# An antibody Fv against a Streptomyces ABM domain-containing protein

The target was an ABM domain-containing protein from Streptomyces: MSQMALCVRFTLRDGAGEEFDELVQEAVAAVLEHEPDTLVYACSEVEGAPNQRVFFELYADRAAFDEHGRQPHVRHFLSESKKYAEKTEIDHLRPYAGKFPSPPA

The starting antibody Fv was: VH: EVQLVQSGAEVKKPGASVKVSCKASGYTFTGFPMHWVRQAPGQGLEWIGGINPLLGTAKYRRKFQGRVTMTADTSTSTVYMELSSLRSEDTAVYYCTRRGFGNPFDLGAYWGQGTLVTVSS VL: DVQVTQSPSSLSASVGDRVTITCRSSQSSDPELANLRLSWYLHKPGKAPQLLIYGASNRASGVPDRFSGSGSGTDFTLTISSLQPEDFATYYCLQRGDSSYTFGQGTKVEIK

Here is the predicted structure of the unmutated complex.
């Protein structure tokens, strides 16, 4: 089974970044606790674009990605974040090379 | 069950510092910011600041900038608020508070019991 | 800084009265975001504050339906349709701003 990745770009409503980031905080805490097969869930601000957020997501395989999508905390985040995001753009990625953190913290 | 338990009452002299703790239980500590709110005698509620324990970053109301420091200890699920250069006007009950799940708009669905800080000569 | 002004600062009322408290915010450009950022709290001496209304008009869990919030943009109202003995308290609106939170000065509701 090959790994799957996503690059998700959120364009936020003007002034909505802090509320969006608090929803992200909730979601990340739940991903850390409940999703061992979500290998990377990295949420970033974009330098020079204060109304954008970019998530890089890496899943062990398709099953891990599908399980992520079924999690209540993921469904909740997607539903609530629509209040703060004007646009969401998703690139579905097939990793072909990389370097990742080896040991867990 | 979410619980926020604060340290006990303090009596301080002007110019001193006070450090109030807030121990959280019943939820994933790093999933929510923790805020501090105070009420001086005869006055309304006043937001002091908040800390994001996931990132360790804090934001403070401008009037407290330079006098307040908030820290989080994830190993004990405890937030600290330290207020320095105390004045008699800082006499108040200090509360820690956490917002509700999925409600980034509110400040406090859950509140600590309050800590009385008295500043007197 | 967002400025928040409540009115009145106090009032006297009887059980069964309809009570209206207003909150004016100096919110800037996005009225929908301003509405999402407005909440109401109840506070009694010796007790922690209690969330009543979030997002201007949504009752928090366990809050009786006699409490309602309305308004938009810069002008918001808390209404208690039929005041009960347990409703004598001080009420605060709270406006979330950018990296800040501002309480109104409070409205004390006293028994007549």
């Amino acid at each position: 089974m090959s790994q799957m990745a996503l690059c998700v770009r959120f364009t936020l409503r003007d002034g909505a970044g802090e509320e969006f980031d608090e929803l992200v905080q909730e979601a990340v805490a739940a991903v850390l606790e409940h999703e061992p097969d979500t290998l990377v869930y990295a949420c970033s601000e974009v330098e020079g674009a204060p109304n954008q957020r970019v998530f890089f997501e890496l899943y062990a395989d398709r099953a891990a990605f599908d399980e992520h999508g079924r999690q209540p905390h993921v469904r909740h985040f997607l539903s609530e974040s629509k209040k703060y995001a004007e646009k969401t753009e998703i690139d579905h990625l097939r990793p072909y090379a990389g370097k990742f953190p080896s040991p867990p913290a | 069950e979410v619980q926020l338990v604060q340290s006990g009452a303090e009596v301080k002299k002007p110019g001193a510092s006070v450090k109030v703790s807030c121990k959280a239980s019943g939820y994933t500590f790093t999933g929510f910011p923790m805020h501090w709110v105070r009420q001086a005698p005869g006055q309304g509620l006043e937001w002091i600041g908040g800390i994001n324990p996931l990132l360790g970053t804090a934001k403070y109301r401008r009037k407290f900038q330079g006098r307040v420091t908030m820290t989080a200890d994830t190993s004990t699920s405890t937030v600290y608020m330290e207020l320095s250069s105390l004045r008699s006007e800082d006499t108040a009950v200090y509360y820690c508070t956490r917002r509700g799940f999925g409600n980034p708009f509110d400040l406090g669905a859950y509140w600590g019991q309050g800590t009385l800080v008295t500043v007197s000569s | 800084d967002v400025q928040v002004t409540q009115s009145p600062s106090s009032l006297s009322a009887s059980v069964g009265d309809r009570v209206t408290i207003t909150c004016r915010s100096s919110q800037s450009s996005d009225p929908e975001l301003a509405n999402l950022r407005l909440s109401w709290y109840l506070h009694k001496p010796g007790k922690a504050p209690q969330l009543l209304i979030y997002g201007a008009s949504n009752r928090a869990s366990g809050v009786p339906d006699r409490f309602s919030g309305s308004g938009s943009g810069t002008d918001f109202t808390l209404t208690i349709s039929s005041l009960q003995p347990e409703d004598f308290a001080t009420y605060y609106c709270l406006q979330r701003g950018d990296s800040s939170y501002t309480f109104g000065q409070g409205t004390k509701v006293e028994i007549k």

The site was largely helical and rich in glutamate. It ran from the target's R13–G15 loop through E18, E19, E22, Q25 and E26 to E33, with H73, H76, E80, K83 and Y84 alongside.

All structures and outcomes here are unverified predictions from a structural model. Each variant was built on, and compared with, the best design so far, called the working design. Numbering is sequential along each chain.

## 1. Heavy-chain K59I; light-chain D30L

K to I at heavy-chain position 59 and D to L at light-chain position 30 replaced residues salt-bridged to target E18 and R13, respectively. The pair was predicted to weaken binding and was dropped. I59 made no lasting contact, and the packing of L30 against target D14 and G15 probably could not repay two lost bridges.

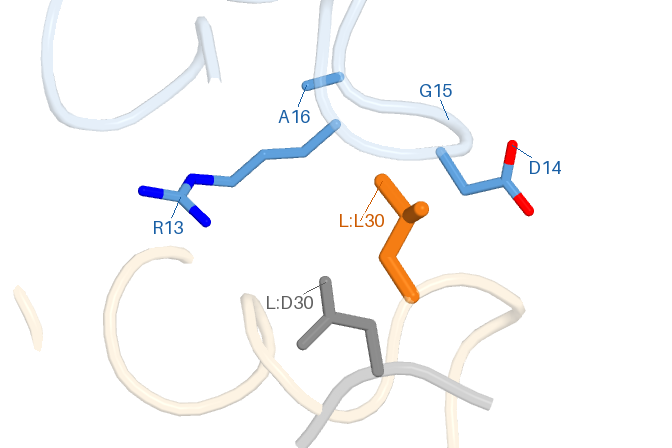
Light-chain D30L beside target R13–A16, with the old side chain gray, the new orange and the target blue. Each close-up shows one of several predicted models, with close polar atoms joined by dashes; the description keeps to bonds found in a majority of the models.

## 2. Heavy-chain P33N; light-chain E32F

P to N at heavy-chain position 33 accompanied E to F at light-chain position 32. The proline had grazed target E22 and Q25, and the glutamate had bridged to R13. The binder bearing both outperformed the working design in the model and replaced it. N33 hydrogen-bonded to target Q25, while F32 lay against target R13 and K83, whose long cationic side chains suit an aromatic ring. Either could explain the gain.

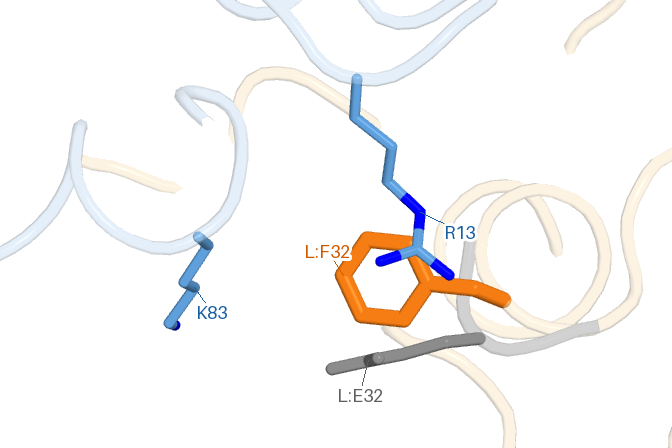
Light-chain E32F beside target R13 and K83.

## 3. Heavy-chain F32L, L54V; light-chain F32L

F became L at position 32 of both chains, and L became V at heavy-chain position 54, which had brushed target Q25. The heavy-chain ring had touched target E26, the light-chain ring R13 and K83. For predicted binding, the set was harmful. The leucines retained E26 and R13, and V54 met target A29, but the binder shifted and heavy-chain T28 lost its contacts. Smaller side chains may have seated it less well.

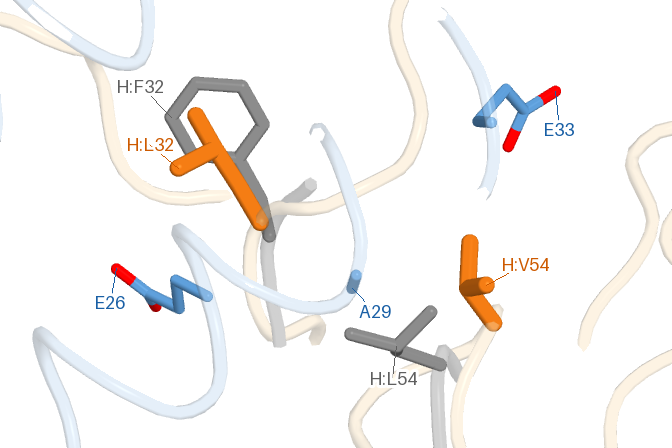
Heavy-chain L54V and F32L near target E26, A29 and E33, with the old binder overlaid on the new pose.

## 4. Heavy-chain M34I, F101Y; light-chain D98E

The mutations were M to I at heavy-chain position 34, F to Y at 101, and D to E at light-chain position 98. M34 had lacked steady contacts, F101 had rested on target E26 and H76, and D98 had grazed target E18. The variant behaved as an improved binder in the model and was adopted. Contacts hardly changed, leaving the gain unexplained.

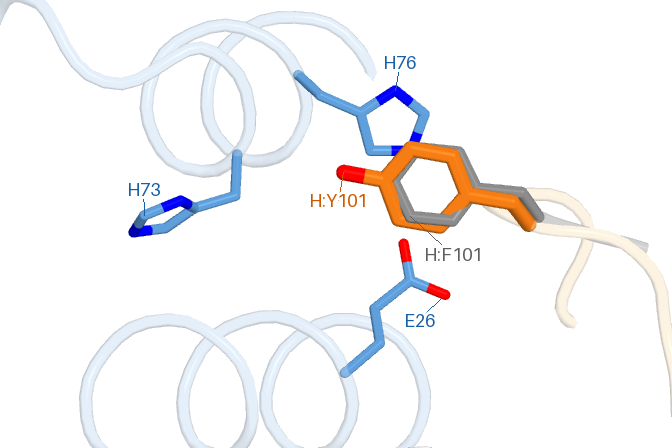
Heavy-chain F101Y beside target E26, H73 and H76.

## 5. Heavy-chain Y101K; light-chain D30S, L33Y

Y became K at heavy-chain position 101, beside target E26 and H76. In the light chain, D became S at 30, which had bridged to target R13, and L became Y at 33, which had touched R13, G15 and A16. Binding was expected to weaken greatly. Although Y33 reached target Y84, K101 only skimmed its partners and S30 lost the bridge. Lost ring packing plausibly contributed.

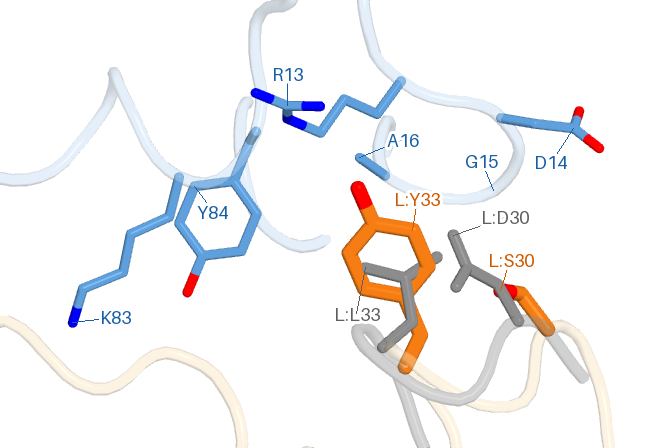
Light-chain L33Y and D30S near target R13, A16 and Y84.

## 6. Heavy-chain F32N

F to N at heavy-chain position 32 replaced a ring lying against target E26. The binder bearing it was predicted to underperform the working design. N32 merely brushed target Q25 and E26, suggesting that covering the glutamate's aliphatic stem mattered more than offering a polar group.

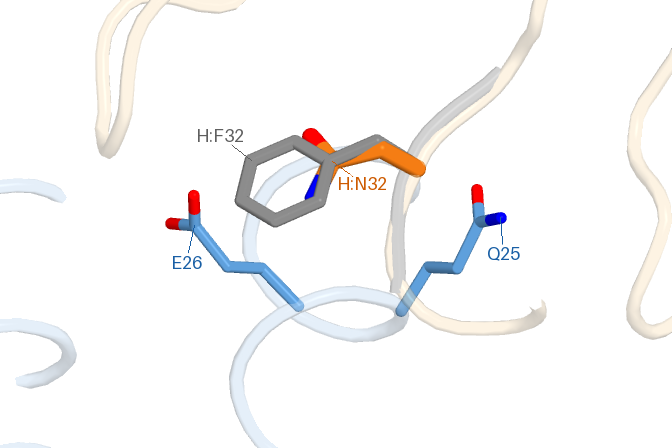
Heavy-chain F32N beside target Q25 and E26.

## 7. Heavy-chain L54Q

L became Q at heavy-chain position 54, which had leaned on target Q25. For computed binding, this was inconsequential, and leucine stayed. Glutamine kept the packing and added a hydrogen bond to the Q25 backbone, perhaps only repaying the cost of shedding water.

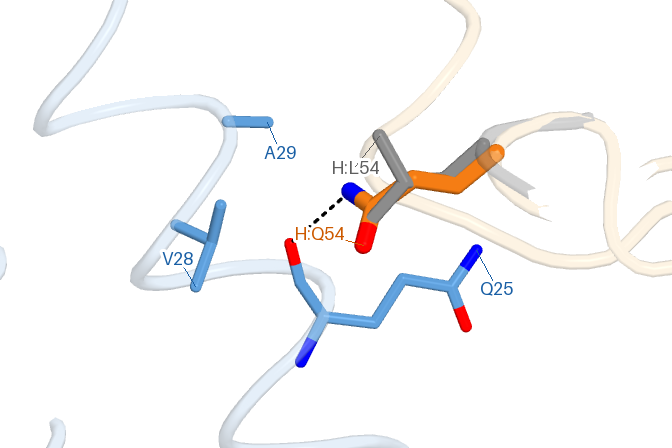
Heavy-chain L54Q beside target Q25, V28 and A29.

## 8. Heavy-chain N33Y; light-chain R96T, S99L

N became Y at heavy-chain position 33, a partner of target Q25. In the light chain, R became T at 96, which had bridged to target E18, E19 and E22, and S became L at 99, which had hydrogen-bonded to E18. The variant was modelled as a compromised binder. Y33 packed against target E22, T96 disengaged, and L99 kept only its backbone bond. The lost polar contacts were the likely cost.

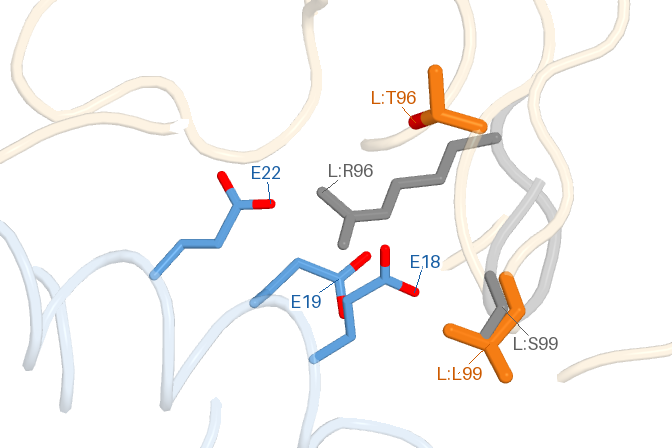
Light-chain R96T and S99L near target E18, E19 and E22.

## 9. Heavy-chain G31Q, R99S

G to Q at heavy-chain position 31 came with R to S at 99. The glycine had bonded to the backbone of target E26, and the arginine had bridged to E22 and E26. The prediction was weaker binding. Q31 added packing on target E26 and A29, but S99 found no partner, and that loss of charge pairing probably dominated.

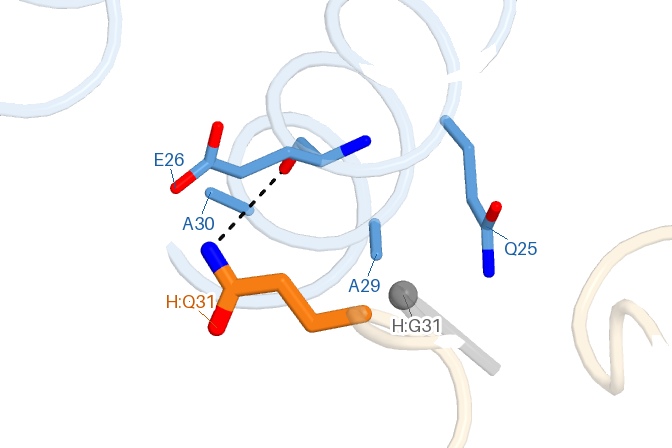
Heavy-chain G31Q near target Q25, E26, A29 and A30.

## 10. Heavy-chain N33P, Y101F; light-chain F32E

Three starting residues returned: N to P at heavy-chain position 33, Y to F at 101, and F to E at light-chain position 32. The outgoing residues had touched target Q25, E26 with H76, and R13 with K83, respectively. This binder fell far below the working design in the model. The Q25 hydrogen bond and K83 packing vanished, apparently outweighing a restored R13 bridge. F101 kept the tyrosine's contacts.

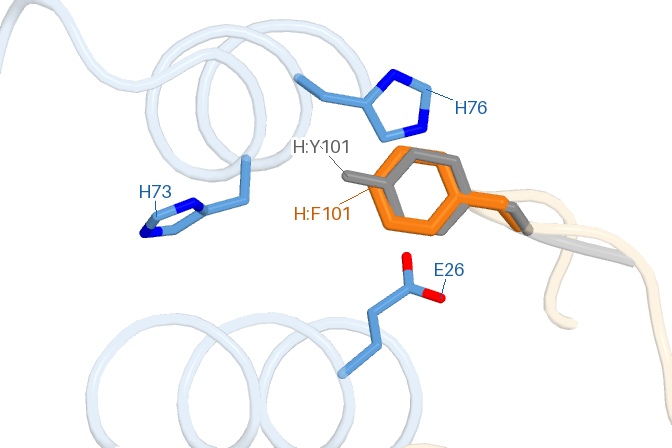
Heavy-chain Y101F beside target E26, H73 and H76.

## 11. Heavy-chain R99L; light-chain R96N

R became L at heavy-chain position 99 and N at light-chain position 96. Together these arginines had paired with target E18, E19, E22 and E26. For predicted binding, the change was very harmful. Neither replacement engaged, and the pose shifted, suggesting that the charges had held the binder in register.

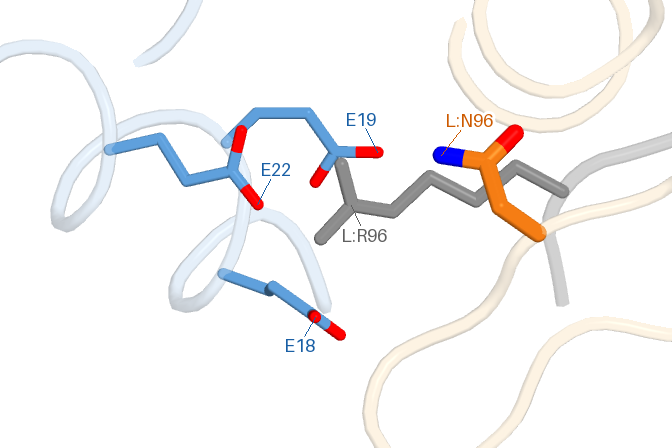
Light-chain R96N near target E18, E19 and E22.

## 12. Heavy-chain L107F

L became F at heavy-chain position 107, which had no lasting target contact. The variant behaved as an improved binder in the model and became the working design. F107 also stayed off the target. Heavy-chain L54 gained target V28 while other contacts lapsed, including the bridge from heavy-chain K59 to target E18. These changes did not clearly explain the gain, which may have come from packing within the antibody.

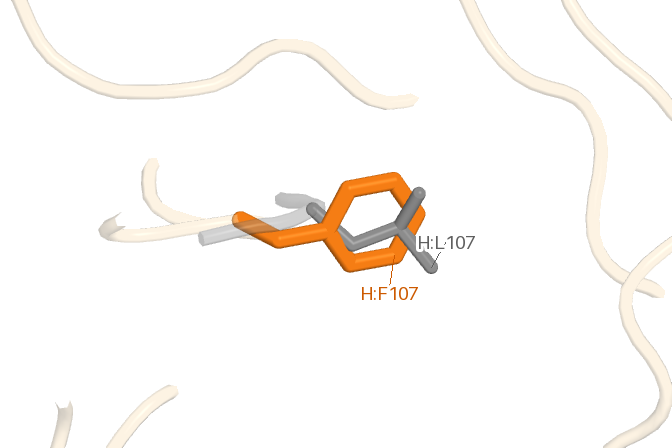
Heavy-chain L107F, with no target residue near enough to draw.

## 13. Heavy-chain N52T, R99W, G102H

The heavy-chain mutations were N to T at position 52, R to W at 99 and G to H at 102. N52 had bonded to target Q25, R99 had bridged to target E22 and E26, and G102 had grazed target E26, H76 and E80. Binding was expected to be far weaker. The binder could not be placed reliably, so lost charge and crowding remained conjectures.

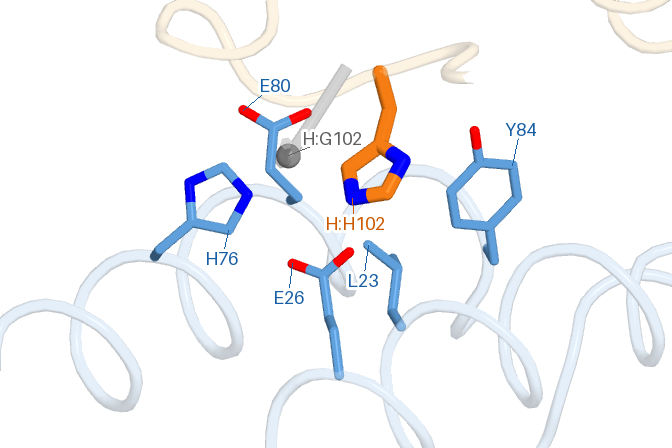
Heavy-chain G102H overlaid on the earlier pose, near target E26, H76 and E80.

## 14. Heavy-chain N33P, R99G; light-chain F32L

N became P at heavy-chain position 33, R became G at 99, and F became L at light-chain position 32. Their target partners had been Q25, E22 with E26, and R13, respectively. The resulting binder was predicted to underperform the working design by a wide margin. P33 and L32 still touched their partners, but the hydrogen bond at 33 and the bridges at 99 were gone, probably explaining the fall.

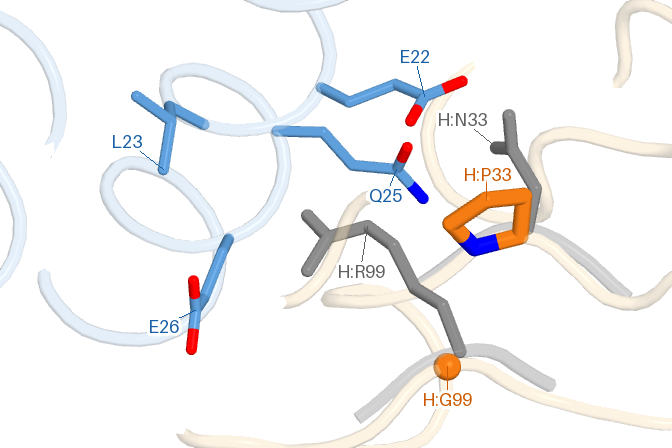
Heavy-chain R99G and N33P near target E22, Q25 and E26.

## 15. Heavy-chain F105R

F became R at heavy-chain position 105, which had lain against target E19 and E22. This made little difference to computed binding and was not retained. R105 settled near the like-charged target K83, possibly offsetting contacts gained by heavy-chain G102 and P104.

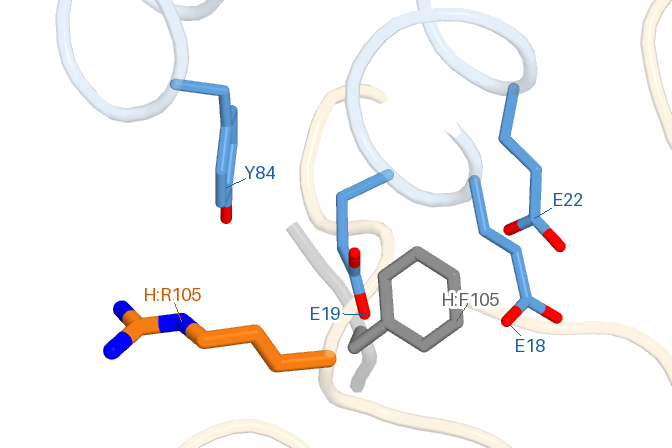
Heavy-chain F105R near target E18, E19, E22 and Y84.

## 16. Heavy-chain T28S, F105R; light-chain R96K

The same F to R mutation was joined by T to S at heavy-chain position 28, which had contacted target A29 and E33, and R to K at light-chain position 96, then bridged to target E19. The variant was modelled as equivalent to the working design, which stayed. S28 kept the E33 hydrogen bond. K96 disengaged, but R105 bridged to target E18, perhaps compensating.

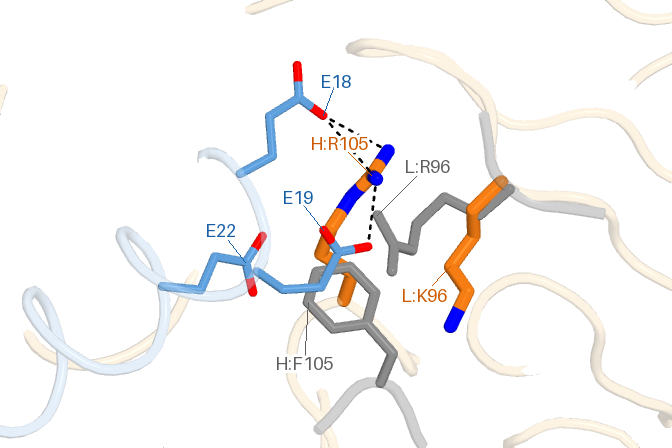
Heavy-chain F105R and light-chain R96K near target E18, E19 and E22.

## 17. Heavy-chain D106T; light-chain D30P, A34R

D became T at heavy-chain position 106, D became P at light-chain position 30, and A became R at light-chain position 34. Only D30 had held the target, through R13. The set was predicted to strengthen binding and was adopted. P30 skimmed target D14 and G15, T106 and R34 made no steady contact, and light-chain F32 gained target A16. A more positive net charge or altered loop shapes may have helped.

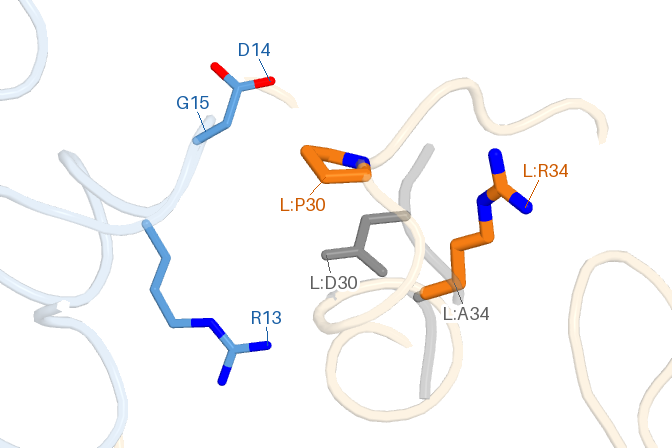
Light-chain D30P and A34R near target R13, D14 and G15.

## What the target wanted

Variant 17 was the best design, predicted to bind far better than the start: VH: EVQLVQSGAEVKKPGASVKVSCKASGYTFTGFNIHWVRQAPGQGLEWIGGINPLLGTAKYRRKFQGRVTMTADTSTSTVYMELSSLRSEDTAVYYCTRRGYGNPFTFGAYWGQGTLVTVSS VL: DVQVTQSPSSLSASVGDRVTITCRSSQSSPPFLRNLRLSWYLHKPGKAPQLLIYGASNRASGVPDRFSGSGSGTDFTLTISSLQPEDFATYYCLQRGESSYTFGQGTKVEIK

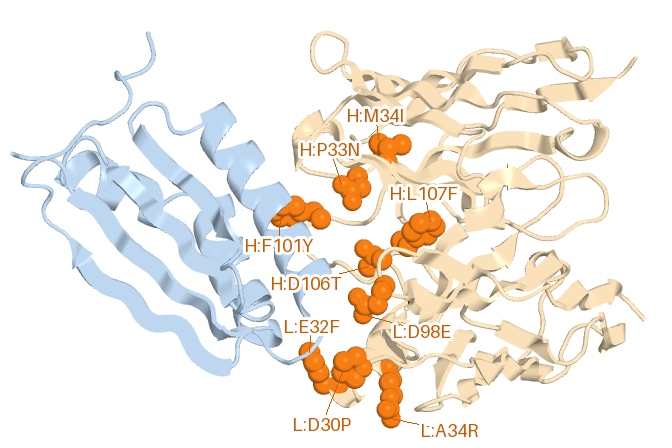
The final complex, with the target pale blue, the binder pale orange and mutated side chains as orange spheres.

The predictions favored arginines facing the target's glutamates: heavy-chain R99 at E22 and E26, and light-chain R96 at E18, E19 and E22, supported by light-chain R37. Every variant lacking R99 fared worse, though each carried other mutations. Losing R96 was tolerated only when lysine replaced it and another arginine reached E18.

Around these charges, the predictions favored aromatic rings at heavy-chain 32 and 101, against target E26, and at light-chain 32, against target R13, along with a hydrogen bond from heavy-chain N33 to target Q25. Phenylalanine at heavy-chain 107 helped without direct contact, while heavy-chain 54 tolerated glutamine and 105 arginine. The changes to avoid were trading the rings at 32 and 101 for nonaromatic side chains and leaving the central glutamates without positive partners.